Student: The target is the jacalin-type lectin domain-containing protein from Ficus carica.

Target sequence: MYIAKVGPWGGSGGRAWDDKSHTGINTIYLSHGDCIGSFQVIYRNQGSQPIIGVKHQCGADGFKDETIGLGVGEVIVKVSGYFGSARQHTVVRSLTFTTNRRTYGPYGKQEGEHFDFPIQRGVIVGFFGATGDVLDSIGFHLSC

Starting nanobody sequence: EVQLVESGGGLVQAGGSLRLSCVASGIDVEESFLAWYRQPPGNERDWVATIYLKVTYYADSVKGRFTVSRDNAKNTLYLQMNSLEPEDTATYYCWDNFNKIWGQGTLVTVSS

Backbone model:
Amino acid sequence: MYIAKVGPWGGSGGRAWDDKSHTGINTIYLSHGDCIGSFQVIYRNQGSQPIIGVKHQCGADGFKDETIGLGVGEVIVKVSGYFGSARQHTVVRSLTFTTNRRTYGPYGKQEGEHFDFPIQRGVIVGFFGATGDVLDSIGFHLSC
Amino acid sequence: EVQLVESGGGLVQAGGSLRLSCVASGIDVEESFLAWYRQPPGNERDWVATIYLKVTYYADSVKGRFTVSRDNAKNTLYLQMNSLEPEDTATYYCWDNFNKIWGQGTLVTVSS
């Protein structure tokens, strides 16, 4: 078993962050408008209280909050979206999370360069990225 | 300063129900990271349930039987316990993860 970094997608701006690896994804909170704003992940913690990831937040007003709650046995099987110019920077414009049960999103605005990463083997165990005024880039840790 | 005061514990027969309350002061329960833990006699404290923002989380042993909730106007966290089993006998504690503060606990005894 090893952990691989996948991505990131987006621009080179913002301040880098890394939630590190955990045992799985419980909940994703994000905000969106013309791009993706804040991003926070609640991670599973086998038999114990979930781990509340850092809220990677910007100061953008007027964005809509979303909650993505994954059920028992529900896993992300594809991460897709768009990155491109907004707020005078290349940023994450749109995100969609596809699971073995349903699709969450699209969130944000589907403009710019498309990316589509189907997960053939392994599971997402953490996220990393960079955030300035909004989410500049995003990637994830994949346990294979 | 931050205080958490639990109440609502008592003696109940197996299959019964009980609602615990945790009244908070010095914090706003709506924006807090709050949890219920329990300590069975002679054992370690075990996580029971957590509420954070809009989502609740439960230990496998209590899923479907217990519900954590809050009343923001009363600044109170609740634990509704249904279908109680003797194995649920424990002192139940409220926990504020951000401030690392425990309540005093409330004893729940479930008889056969």
């Amino acid at each position: 078993m090893y952990i691989a970094k996948v991505g990131p997608w987006g621009g080179s701006g913002g301040r880098a962050w890394d939630d590190k690896s955990h045992t799985g994804i419980n909940t994703i909170y994000l905000s969106h408008g013309d791009c993706i704003g804040s991003f926070q992940v609640i991670y599973r913690n086998q038999g114990s209280q979930p781990i509340i990831g850092v809220k990677h937040q910007c100061g953008a007003d007027g964005f809509k909050d979303e909650t993505i709650g994954l059920g028992v046995g529900e896993v992300i099987v594809k991460v897709s979206g768009y990155f491109g110019s907004a707020r005078q920077h290349t940023v994450v414009r749109s995100l969609t999370f596809t699971t073995n049960r349903r699709t969450y999103g699209p969130y944000g605005k589907q403009e710019g360069e498309h990316f589509d990463f189907p997960i053939q083997r392994g599971v997402i165990v953490g996220f990393f990225g960079a955030t300035g005024d909004v989410l500049d880039s995003i990637g994830f840790h994949l346990s294979c | 300063e931050v205080q958490l005061v639990e109440s609502g514990g008592g003696l109940v027969q197996a299959g019964g129900s009980l609602r615990l309350s945790c009244v908070a002061s010095g914090i706003d329960v709506e924006e807090s990271f709050l949890a219920w833990y329990r300590q069975p006699p002679g054992n370690e404290r075990d996580w029971v349930a957590t509420i954070y923002l809009k989502v609740t989380y439960y230990a496998d042993s209590v899923k479907g039987r217990f519900t954590v909730s809050r009343d923001n106007a009363k600044n109170t966290l609740y634990l509704q316990m249904n279908s109680l089993e003797p194995e649920d006998t424990a002192t139940y504690y409220c926990w504020d993860n951000f401030n690392k503060i425990w309540g005093q606990g409330t004893l729940v005894t479930v008889s056969s």

Tutor: All structures and binding outcomes here are computed, not measured.

Student: Numbering each chain sequentially, do p.Phe33Ile and p.Tyr52His together make the nanobody a better or a worse binder?

Tutor: A worse one, by prediction. In the starting design, CDR1's Phe33 rests against the target's Gln49 and Ile52. CDR2's Tyr52 lies against the target's Tyr29, Gln40, Ile42 and Ile52, hydrogen-bonding to Gln40 and, through its backbone, to Tyr29. The variant has no reliable pose. Smaller side chains may cover this surface poorly, but neither mutation can be singled out.

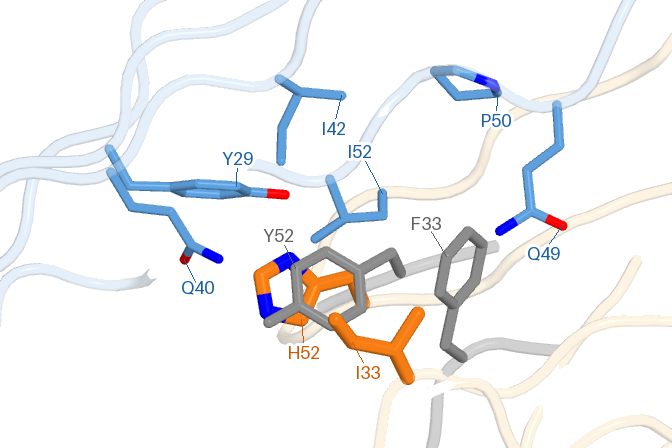
Binder mutations p.Phe33Ile and p.Tyr52His near target Tyr29, Gln40, Gln49 and Ile52, with old side chains gray, new ones orange and target residues blue. In every panel, a dashed line is a polar contact in that particular model; a bond that most other predictions lack is treated as absent in the text.

Student: Does p.Tyr52Asn alone enhance binding?

Tutor: No, predicted binding falls sharply, and the binder's placement becomes uncertain. Asparagine can hydrogen-bond, but it is short and lacks a ring, so it probably cannot span the target surface from Tyr29 to Ile52.

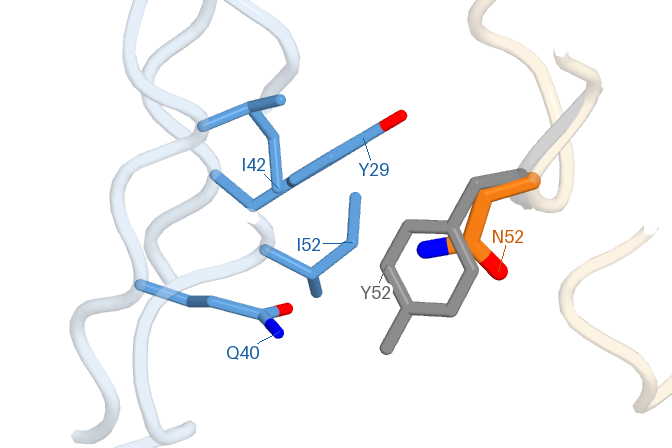
Binder mutation p.Tyr52Asn, overlaid on the earlier design's pose, with target Tyr29, Gln40, Ile42 and Ile52.

Student: Is binding preserved with p.Tyr52Phe and p.Asn97Arg?

Tutor: No, it is predicted to be greatly reduced, with no dependable pose. Phenylalanine keeps the ring but lacks the hydroxyl for bonding to the target's Gln40. In CDR3, Asn97 hydrogen-bonds to the target's Gln49, and arginine may be too long for that job. Either could be responsible.

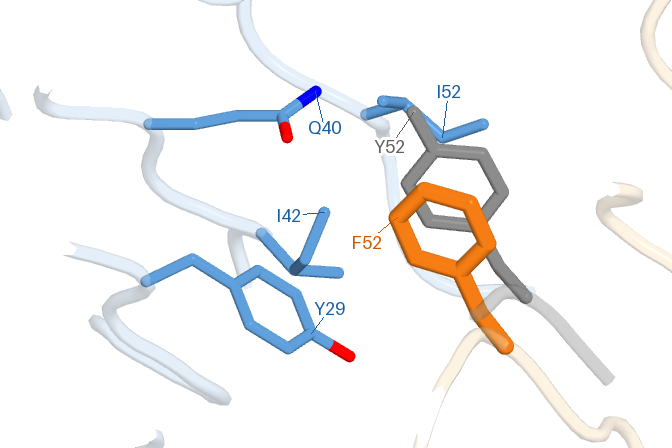
Binder mutation p.Tyr52Phe with target Tyr29, Gln40, Ile42 and Ile52.

Student: Should p.Asn97Val be avoided?

Tutor: Yes, modelled binding drops steeply, and no convincing complex emerges. Valine is close to asparagine in size, but its side chain cannot hydrogen-bond, which suggests that the target's Gln49 needs a polar partner here.

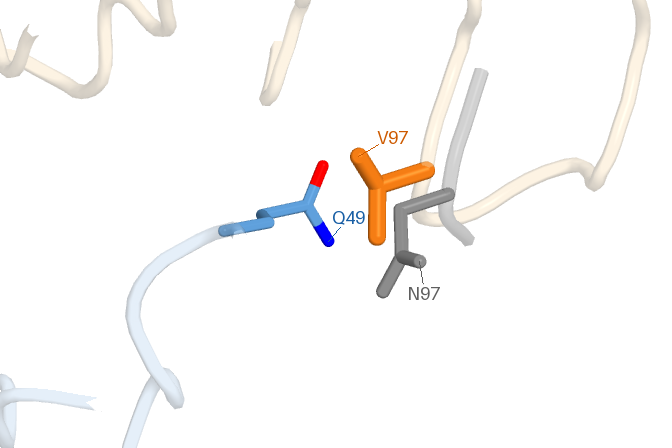
Binder mutation p.Asn97Val with target Gln49.

Student: How would you characterise the impact of p.Phe33Val with p.Thr50Lys on the bound state?

Tutor: It is strongly destabilised in the prediction, leaving the pose unresolved. CDR2's Thr50 also hydrogen-bonds to the target's Gln49. A long, charged lysine may crowd that spot, while valine offers Gln49 and Ile52 less surface than Phe33 does.

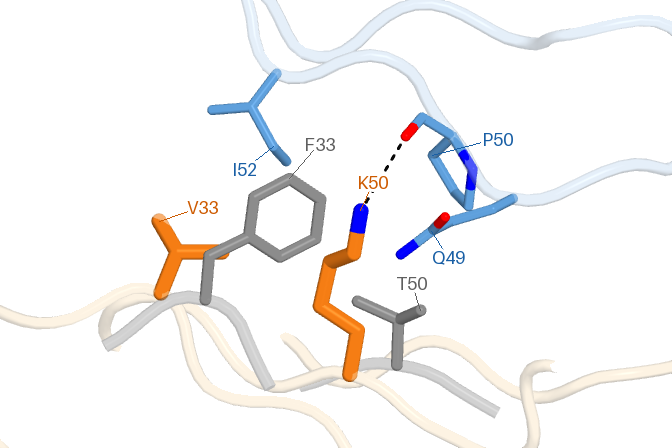
Binder mutations p.Phe33Val and p.Thr50Lys with target Gln49, Pro50 and Ile52.

Student: Do p.Phe33Tyr and p.Tyr52Met reduce the binder's affinity?

Tutor: Yes, predicted affinity is far lower, and there is no trustworthy pose. Position 33 keeps its ring, but flexible methionine has neither Tyr52's flat face nor its hydroxyl for the target's Gln40. That is a plausible cause, though the pair does not isolate it.

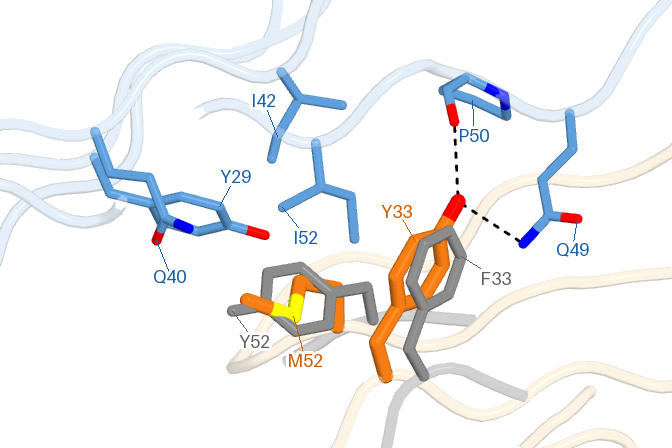
Binder mutations p.Phe33Tyr and p.Tyr52Met near target Tyr29, Gln40, Gln49 and Ile52.

Student: Could you assess whether p.Leu53Phe with p.Trp95Asp gives a better or a worse binder?

Tutor: A much worse one, computationally, without a settled pose. CDR2's Leu53 leans on the target's Tyr29, while CDR3's Trp95 only grazes Gln49. So light a contact explains little, although replacing a large aromatic with a small acid could disturb the nanobody's own packing.

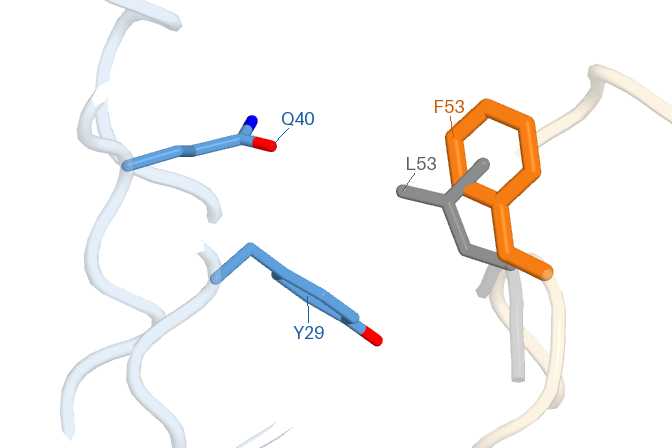
Binder mutation p.Leu53Phe with target Tyr29 and Gln40.

Student: Does the variant with p.Tyr52Phe and p.Lys54Arg enhance binding?

Tutor: No, it reduces predicted binding, and its position on the target is unclear. CDR2's Lys54 merely brushes the target's Tyr29 and Thr67, and arginine keeps its charge. Suspicion therefore falls on losing Tyr52's bond to Gln40, though arginine may contribute.

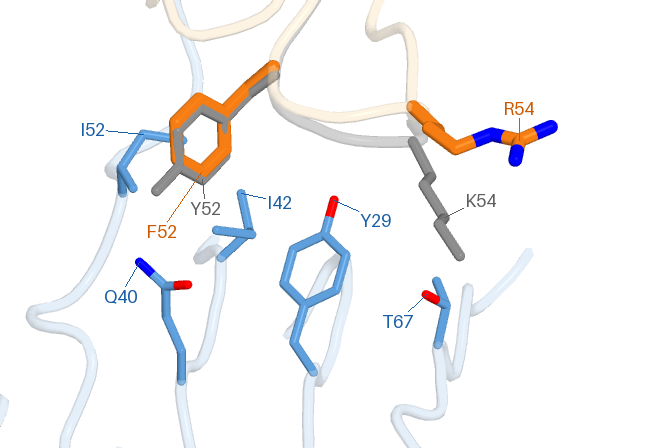
Binder mutations p.Tyr52Phe and p.Lys54Arg near target Tyr29, Gln40, Ile42 and Thr67.

Student: Is binding preserved in the p.Tyr57Asn variant?

Tutor: No, it is expected to be much weaker, with no credible pose. CDR2's Tyr57 sits against the target's Asn26, Ile42 and Pro50 and hydrogen-bonds to Thr27. Asparagine is probably too short to bridge those strand and loop residues.

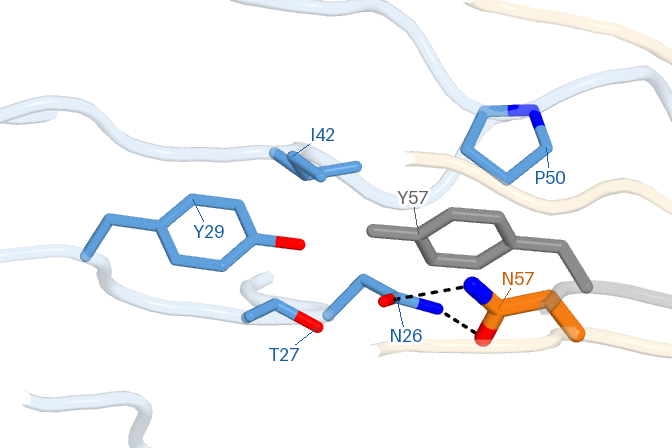
Binder mutation p.Tyr57Asn with target Asn26, Thr27, Ile42 and Pro50.

Student: Should the pairing of p.Phe33Met and p.Tyr52Trp be avoided?

Tutor: Yes, computed binding drops heavily, and the pose is again uncertain. Methionine removes the ring beside the target's Gln49 and Ile52. Tryptophan is aromatic, but its bulk and differently placed hydrogen-bond donor may not suit the site around Gln40. The starting design remains the current lead.

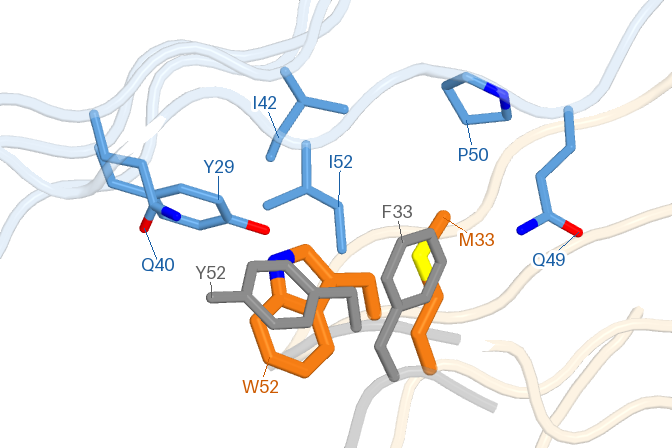
Binder mutations p.Phe33Met and p.Tyr52Trp near target Tyr29, Gln40, Gln49 and Ile52.

Student: What impact does p.Thr50Ser have on the bound state?

Tutor: It is predicted to be stabilised. Serine keeps threonine's hydrogen bond to the target's Gln49, and the binder's framework Tyr37 now bonds to Gln49 too. Removing a methyl group may give that glutamine room to settle among its partners. This design becomes the current lead.

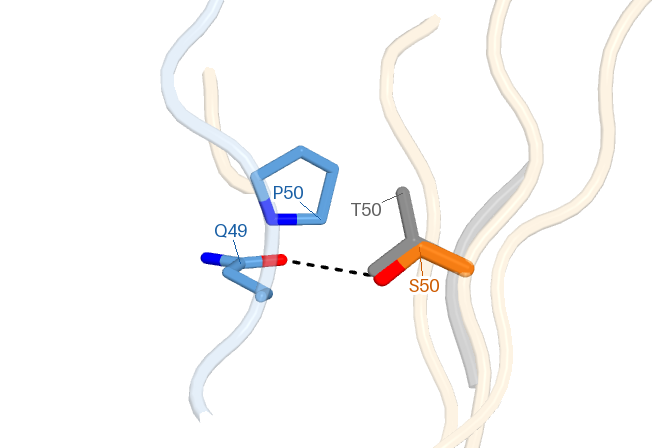
Binder mutation p.Thr50Ser with target Gln49 and Pro50.

Student: On that background, do p.Tyr52Phe and p.Tyr57Asn reduce affinity?

Tutor: Yes, greatly, according to the prediction, and no firm pose remains. The mutations remove the hydroxyls suited to bonding with the target's Gln40 and Thr27, along with the ring against Pro50. Asn57 is already very unfavourable alone in the starting design, so this says little about Phe52.

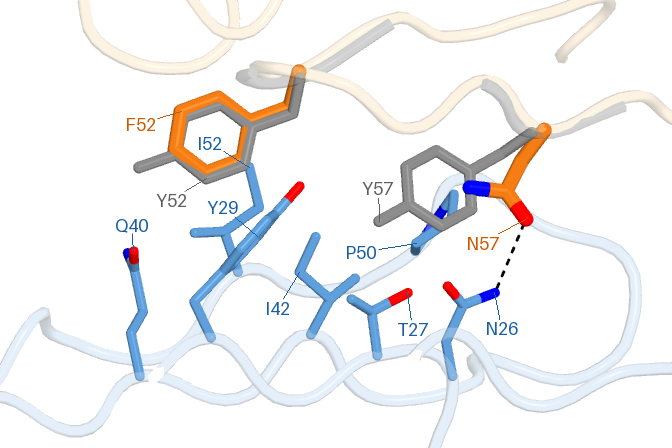
Binder mutations p.Tyr52Phe and p.Tyr57Asn near target Thr27, Tyr29, Gln40, Ile42 and Pro50.

Student: Would p.Phe33Tyr with p.Phe98Glu turn the current lead into a better or a worse binder?

Tutor: A better one, by prediction, though the contacts do not explain why. Tyr33 still meets the target's Gln49 and Ile52, but loses the packing on Pro50 that Phe33 has in the current lead. Binder Ser50 loses its bond to Gln49, and binder Tyr52 its contact with target Ile52. CDR3's position 98 makes no lasting target contact as either residue. Neither mutation can take sole credit, and both are carried forward.

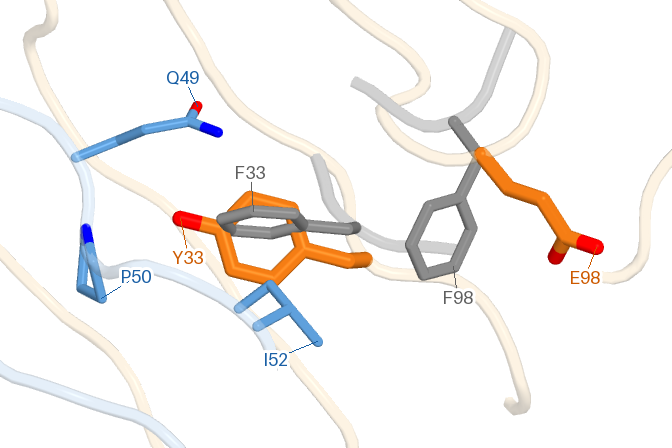
Binder mutations p.Phe33Tyr and p.Phe98Glu with target Gln49, Pro50 and Ile52.

Student: Does p.Leu53Phe by itself enhance binding of this new lead?

Tutor: No, modelled binding is reduced. Phenylalanine touches the target's Tyr29 as leucine does, but the target's Gln49 loses its packing with Tyr33 and its hydrogen bond with Asn97. The larger ring may shift the binder enough to loosen those contacts. Leu53 stays.

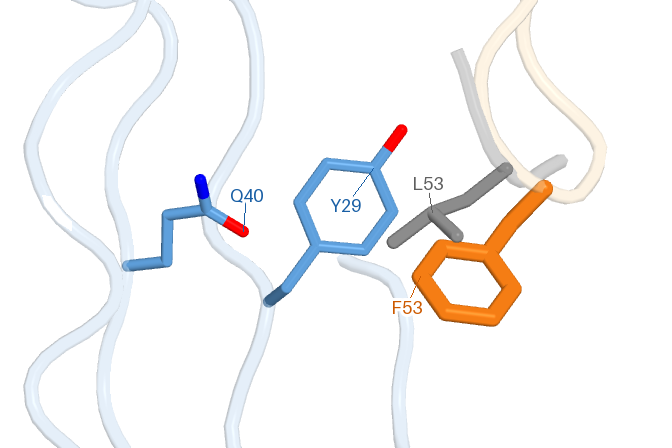
Binder mutation p.Leu53Phe with target Tyr29 and Gln40.

Student: Is binding preserved with p.Ala35Ser and p.Val55Thr?

Tutor: Preserved and improved, in the prediction. CDR1's Ala35 only skims the target's Gln49, whereas Ser35 hydrogen-bonds to it. In the current lead, CDR2's Val55 has just glancing contact with the target's Thr27, Tyr29 and Thr67, whereas Thr55 bonds to Tyr29 through both side chain and backbone.

Elsewhere, Tyr33 gains a hydrogen bond to the backbone of target Pro50, Tyr37 packs against Gln49, and Tyr52 regains target Ile52. Each mutation adds a hydroxyl beside a polar partner with little extra bulk, so both may help. Both join the current lead.

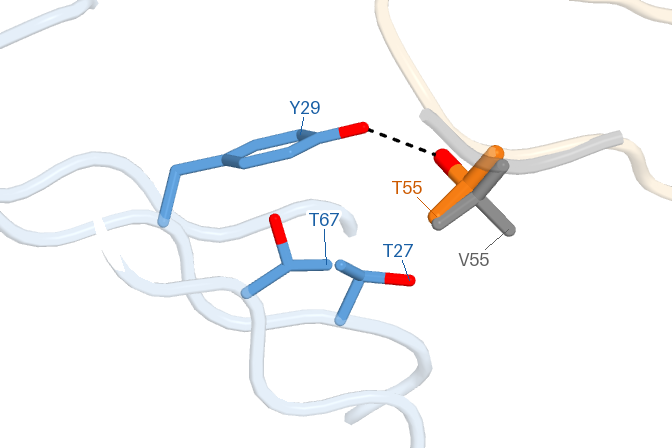
Binder mutation p.Val55Thr with target Thr27, Tyr29 and Thr67.

Student: Should p.Tyr33Phe with p.Tyr57His be avoided?

Tutor: Yes, predicted binding drops a long way. Phe33 packs against the target's Gln49, Pro50 and Ile52 but cannot keep the bond to Pro50's backbone. His57 still touches Pro50 and now hydrogen-bonds to the target's Asn26, but gives up the Thr27 bond and the Ile42 contact. Binder Thr55 gains packing on Thr27, which apparently does not compensate. Either tyrosine's loss could matter.

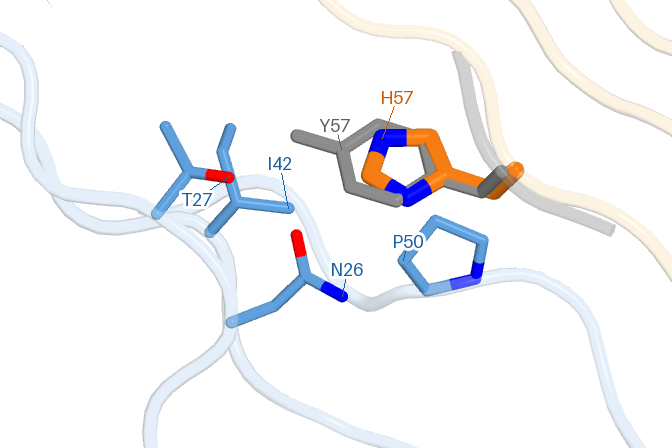
Binder mutation p.Tyr57His with target Asn26, Thr27, Ile42 and Pro50.

Student: Which design is best overall?

Tutor: The one carrying p.Phe33Tyr, p.Ala35Ser, p.Thr50Ser, p.Val55Thr and p.Phe98Glu. It is predicted to bind far better than the starting design, with a confidently modelled interface.

Final sequence: EVQLVESGGGLVQAGGSLRLSCVASGIDVEESYLSWYRQPPGNERDWVASIYLKTTYYADSVKGRFTVSRDNAKNTLYLQMNSLEPEDTATYYCWDNENKIWGQGTLVTVSS

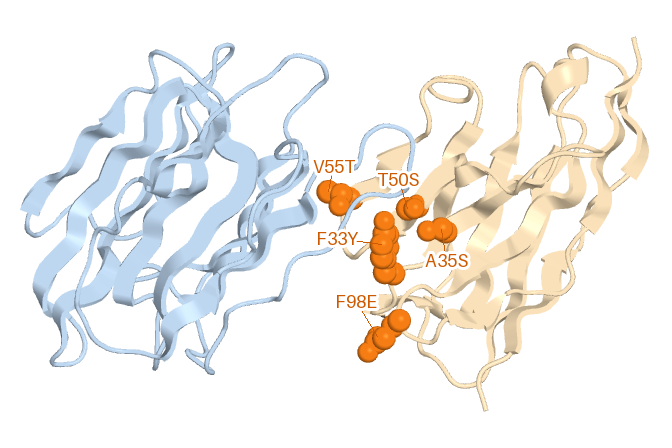
The whole final complex, with the target pale blue, the binder pale orange and side chains that differ from the start as orange spheres.

Student: What does this target want from a binder?

Tutor: The predictions favour tyrosines at binder positions 52 and 57, with their rings covering the target surface around Ile42 and their hydroxyls reaching Gln40 and Thr27. Every design replacing either fares worse, although only the asparagine replacements appear alone.

They also favour surrounding the target's Gln49 with neutral hydrogen-bonding partners, namely Ser35, Tyr37 and Asn97, and keeping position 50 small, as serine. Tyr33 and framework Trp47 supply aromatic packing against that loop, and Tyr33 also bonds to Pro50's backbone. Beside the target's Tyr29, the favoured arrangement has leucine at 53, a backbone hydrogen bond from Lys54 and a small hydroxyl-bearing residue at 55.

The predictions argue against shortening either CDR2 tyrosine, putting valine at 97 or enlarging Leu53 to phenylalanine. Losing the ring at 33 or placing long, charged side chains at 50 or 97 also looks unfavourable, though that evidence comes only from paired mutations.